# Mutating an antibody Fv against a YCII-related protein

Target, a YCII-related domain-containing protein from Actinomycetes: MTARFAYFYLMGADTARIRSSARAHAEHWRTLALADYLGGPFGDRSGGLITFRADDVRDAERMVASDPFFLEGLLDSWTLKEWAVDGAPG

Starting Fv: VH: QVQLVQSGAEVKKPGSSVKVSCKTSGGTSILYFINWVRQAPGQGPEWMGRVNILVDYANYAQKFQGRITITADKSTSTAYMELSSLTSEDTAIYYCARFGGPGSINSLEYWGQGTLVTVSS VL: QSVLTQPPSASGTPGQRVTISCSGSSSNIGNYAVNWYQHLPGTAPKLLMSSNSKRPSGVPARFSGSKSGTSASLAISGLRSEDEADYYCASKEFNRNLLVFGGGTKLTVL

The site spanned the target's helical residues Glu61 to Glu72, the strand around Trp78, and the Ala13/Asp14 loop. HC and LC mark the antibody's heavy and light chains, each numbered sequentially; unlabelled contact partners belong to the target. All structures and binding effects here were computed by a prediction model, not measured.

## CDR-H1, CDR-H2 and the helical face

The first mutant was HC Ser29Gln/Leu31Asp/Pro102Gly. Ser29 had hydrogen-bonded to Glu61, Leu31 lay against Glu61, Val64, Ala65, Phe70 and Trp78, and Pro102 rested on Trp78. It was expected to be a weaker binder. Gln29 and Gly102 only grazed their partners, and Asp31 kept just Trp78. A carboxylate probably suited this greasy patch beside Glu61 poorly.

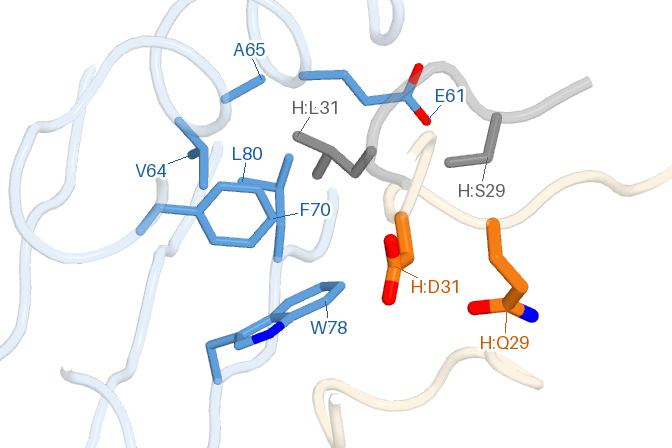
HC Leu31Asp/Ser29Gln near Glu61, Phe70 and Trp78, with old side chains gray, new ones orange and target residues blue. The close-ups each come from a single predicted structure, whose polar contacts are dashed; the text goes by what most predictions agree on, which may be fewer bonds.

HC Asn52Thr/Tyr57Leu replaced two residues touching Leu71; Tyr57 also met Glu72. The model rated it far less likely to bind and could not place it reliably. Losing the aromatic ring over Leu71 may have mattered.

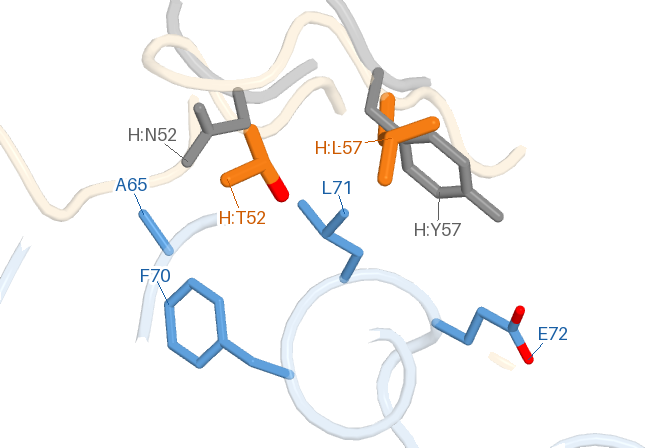
HC Tyr57Leu/Asn52Thr overlaid on the parent's pose, near Leu71 and Glu72.

HC Leu31Tyr/Val55Thr changed the leucine on the Phe70/Trp78 patch and a valine against Leu71. This was expected to hurt badly. No dependable pose emerged, perhaps because tyrosine was too bulky or threonine too polar.

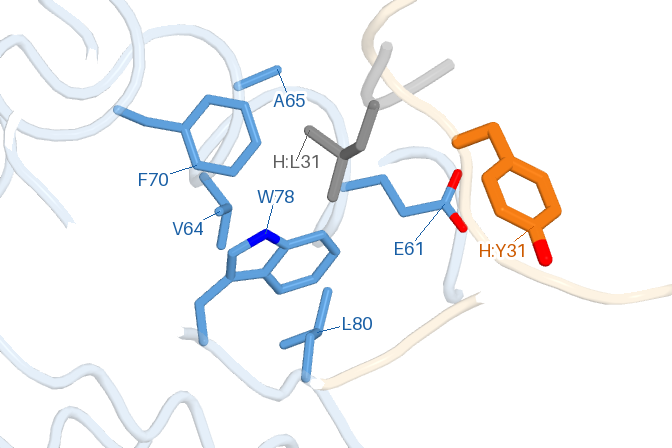
HC Leu31Tyr beside Val64, Ala65, Phe70 and Trp78.

HC Ser29Phe came with LC Tyr32Lys/Leu98Ile. Ser29 had bonded to Glu61, while Tyr32 only brushed Ala13/Asp14 and Leu98 brushed Glu72/Gly73. Predicted affinity fell sharply, leaving the binding mode uncertain. Phenylalanine could not have supplied serine's hydrogen bond, though any of the three might have been responsible.

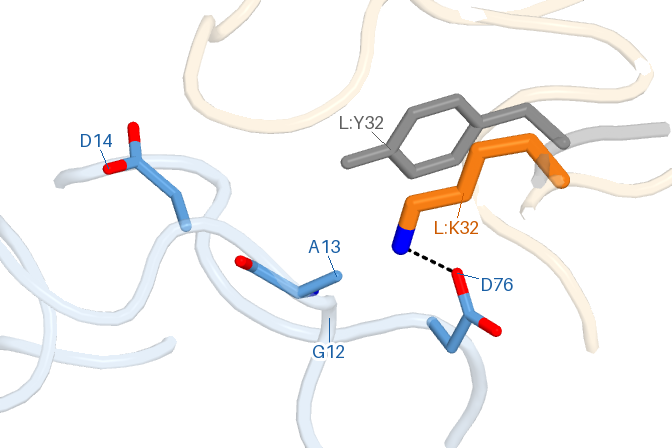
LC Tyr32Lys near Ala13 and Asp14.

## CDR-H3 and the light-chain edge

HC Phe99Thr/Ile105Leu altered two residues with no steady target contact. The mutant was expected to be a stronger binder and became the parent sequence. Leu105 settled against Phe70, Leu75 and Trp78, while Thr99 made no lasting contact. HC Gly103 gained a backbone hydrogen bond with Trp78, and HC Thr28 one to Arg58. Leucine's shape may have reached the hydrophobic patch better, or Thr99 may have let the loop shift.

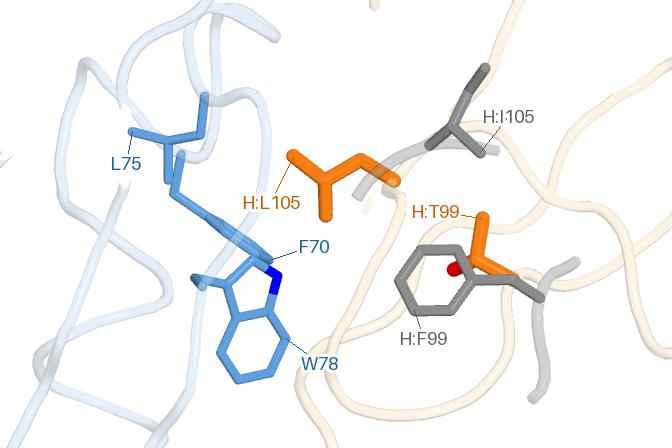
HC Ile105Leu/Phe99Thr with Phe70, Leu75 and Trp78.

Next came HC Ile30Ser with LC Phe94Ile. Ile30 had leaned on Arg58 and Glu61, and Phe94 on Ala13 and Asp14. The pair was expected to reduce affinity. Ile94 kept both partners, but Ser30 retained only a backbone hydrogen bond to Glu61, and HC Phe33 and Val55 slipped off Leu71. Lost heavy-chain packing seemed the likelier cause.

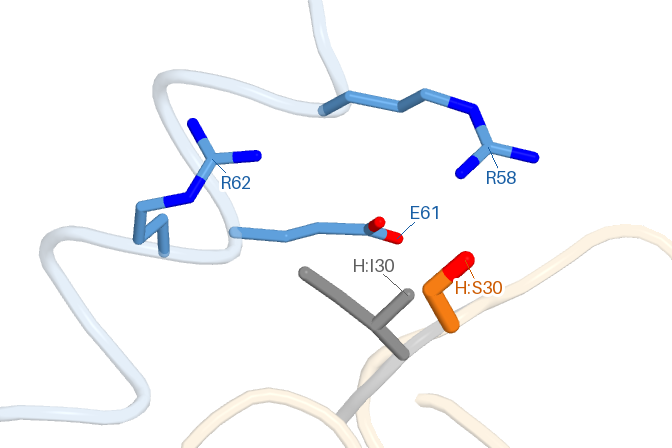
HC Ile30Ser near Arg58, Glu61 and Arg62.

HC Leu31His was combined with LC Tyr32Arg/Phe94Tyr. Leu31 had covered the hydrophobic patch, and both LC residues touched Ala13 and Asp14, with Tyr32 now hydrogen-bonding to the latter. By the model, binding became much less likely, and no trustworthy complex formed. Histidine was plausibly too polar for leucine's place.

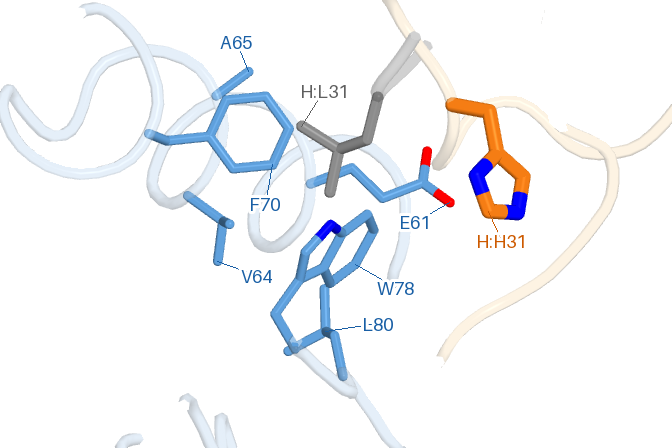
HC Leu31His beside Glu61, Val64, Phe70 and Trp78.

HC Val55Asn with LC Phe94Tyr changed the contacts on Leu71 and Ala13/Asp14, respectively. A much weaker binder was predicted, with its position unresolved. Asparagine may have been a poor partner for Leu71, or the added hydroxyl may have crowded the target's loop.

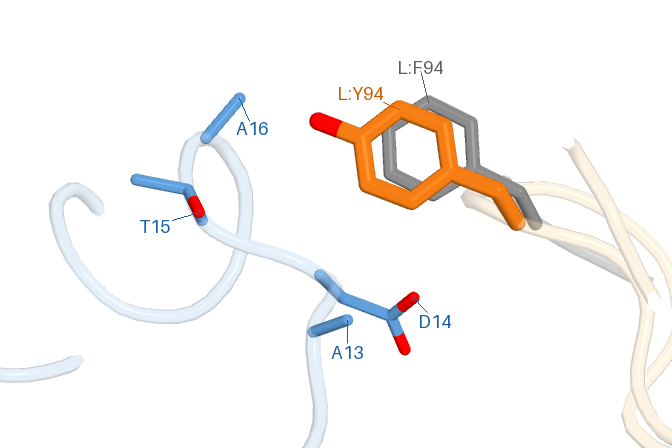
LC Phe94Tyr near Ala13, Asp14 and Thr15.

In HC Asn52Asp/Asn59Asp/Leu105Ile, Asn52 had skimmed Phe70 and Leu71, Asn59 had bonded to Leu71's backbone, and Leu105 had touched Phe70, Leu75 and Trp78. These mutations were expected to hurt severely. There was no reliable structure to inspect, but two new negative charges near Glu72 could have been repelled, and position 105 reverted to a residue that had lacked steady contact.

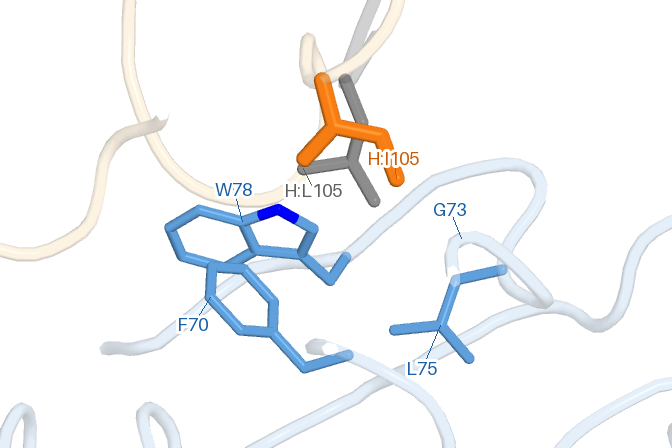
HC Leu105Ile overlaid on the parent's pose, near Phe70, Leu75 and Trp78.

HC Phe33Tyr/Asn52Trp plus LC Phe94Asn replaced Phe33 on Phe70 and Leu71, Asn52 at their fringe, and Phe94 on Ala13/Asp14. Expected affinity dropped steeply, and the model settled on no clear arrangement. Tryptophan may have overfilled the space by Leu71, while Asn94 gave up nonpolar surface.

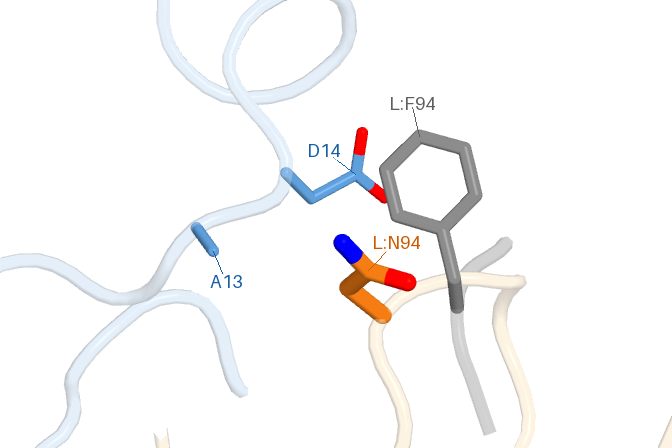
LC Phe94Asn beside Ala13 and Asp14.

HC Val55Ile/Pro102Trp with LC Tyr32Arg altered residues meeting Leu71, Trp78 and Ala13/Asp14, respectively. This mutant was far less likely to bind, by the model, and its docking was doubtful. Added bulk or the loss of Tyr32's ring could have been the cause.

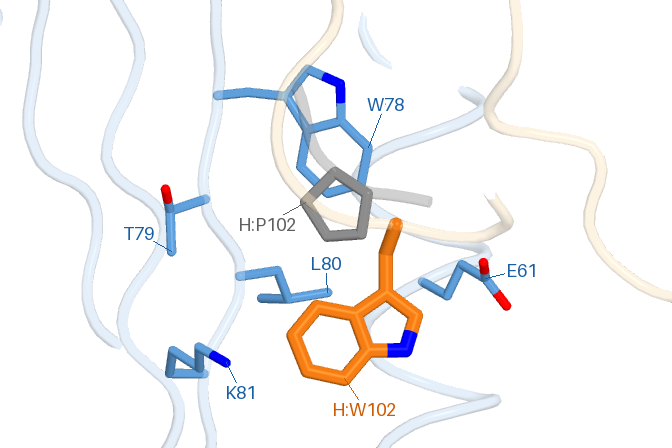
HC Pro102Trp near Trp78, Thr79 and Leu80.

## Around Glu72 and the Trp78 strand

HC Asn52Ala/Tyr57His came with LC Phe94Ile. Asn52 had made only glancing contact, Tyr57 lay on Leu71 and Glu72, and Phe94 on Ala13 and Asp14. The combination was expected to enhance affinity and was carried forward as the parent sequence.

His57 stayed on Leu71 and hydrogen-bonded to Glu72, which HC Asn59 now bonded to as well. Ala52 hardly reached Leu71, Ile94 kept Ala13, and LC Tyr32 added bonds to the Ala13/Asp14 backbone, although HC Gly103 lost its bond with Trp78. Better polar pairing probably helped, but no single mutation could be credited.

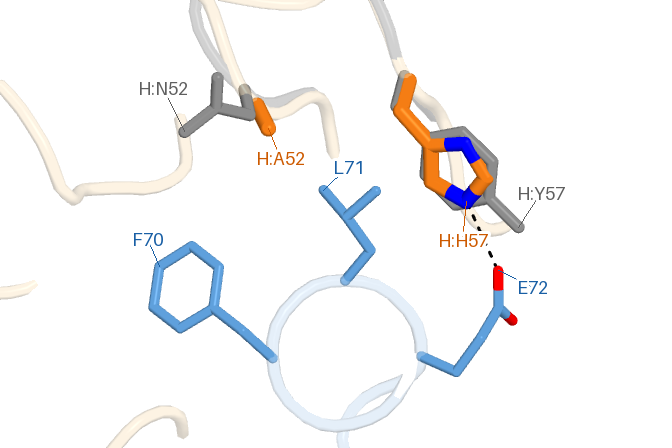
HC Tyr57His/Asn52Ala near Phe70, Leu71 and Glu72.

HC His57Tyr/Pro102Thr was paired with LC Asn95Lys. His57 had engaged Leu71 and Glu72, Pro102 touched Trp78, and Asn95 met Asp14 and Arg17. The result was expected to be a far weaker binder. Tyr57 still bonded to Glu72, and Thr102 bonded to Trp78's backbone. However, Lys95 scarcely reached Asp14, which also lost its salt bridge with LC Lys92 and a bond with LC Tyr32, while HC Asn59 let go of Glu72. Lysine near Arg17 may have unsettled the Asp14 network.

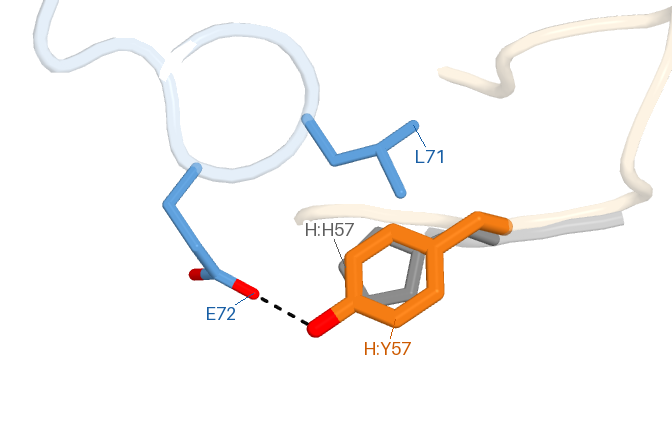
HC His57Tyr beside Leu71 and Glu72.

HC Pro102Glu/Ser104Lys replaced the proline on Trp78 and a serine just within reach of Asp76. Predicted affinity was essentially unchanged, so the parent stayed. Glu102 touched Trp78 and Thr79, bonded to Leu80's backbone and formed a salt bridge with Lys81; Lys104 merely grazed Asp76 and Ser77. The cost of desolvating charges or losing proline's rigidity may have offset these gains.

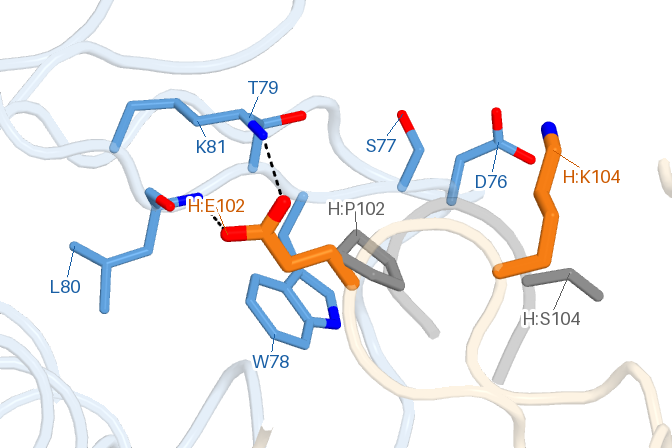
HC Pro102Glu/Ser104Lys along the target from Asp76 to Lys81.

In HC Phe33Tyr/Gly103Thr/Leu105Tyr, Phe33 had rested on Phe70 and Leu71, Gly103 had skirted Asp76 to Trp78, and Leu105 had touched Trp78. The model expected a large loss of affinity. Tyr33 bonded to Phe70's backbone but traded Leu71 for Trp78, Thr103 only brushed Ser77, and Tyr105 held no steady contact. HC Ile30 and Val55 came off Glu61 and Leu71, suggesting that the larger side chains displaced the heavy chain.

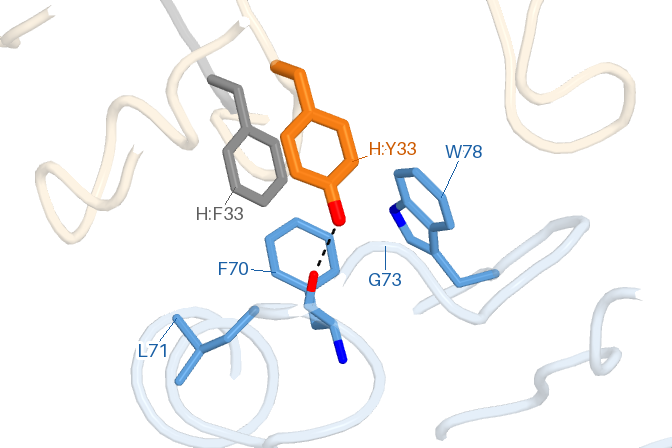
HC Phe33Tyr near Phe70, Leu71 and Trp78.

## What the target wants

The best design carried HC Asn52Ala/Tyr57His/Phe99Thr/Ile105Leu and LC Phe94Ile. It was expected to be a much stronger binder than the start, with a confidently modelled interface.

Final Fv: VH: QVQLVQSGAEVKKPGSSVKVSCKTSGGTSILYFINWVRQAPGQGPEWMGRVAILVDHANYAQKFQGRITITADKSTSTAYMELSSLTSEDTAIYYCARTGGPGSLNSLEYWGQGTLVTVSS VL: QSVLTQPPSASGTPGQRVTISCSGSSSNIGNYAVNWYQHLPGTAPKLLMSSNSKRPSGVPARFSGSKSGTSASLAISGLRSEDEADYYCASKEINRNLLVFGGGTKLTVL

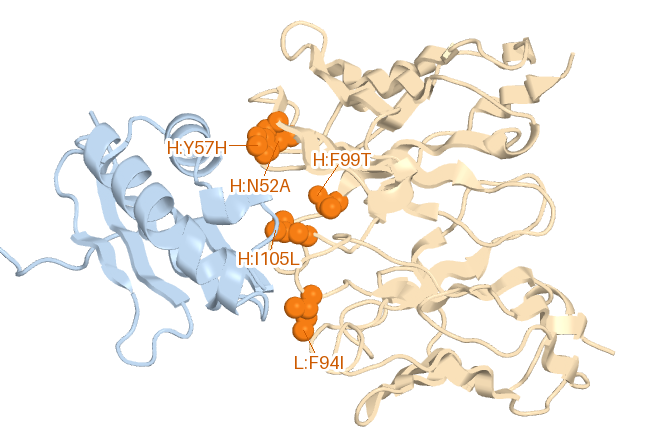
The final complex, target pale blue and binder pale orange, with side chains differing from the start as orange spheres.

The predictions favored a snug nonpolar centre over Ala65, Phe70, Leu71 and Trp78, supplied by HC Leu31, Phe33, Val55 and Leu105, with Ile30 packing alongside and a small residue at 52. Around it, they favored hydrogen-bond donors facing the target's acids: HC Ser29 for Glu61, HC His57 and Asn59 for Glu72, and LC Tyr32, Lys92 and Asn95 for Asp14. LC 94 accepted isoleucine against Ala13, and HC 102 tolerated glutamate when paired with Lys104.

They disfavored polar or bulky replacements in the centre, acids near Glu61 or Glu72, and basic residues at LC 32 or 95. Because every mutant combined mutations, these preferences remain inferences.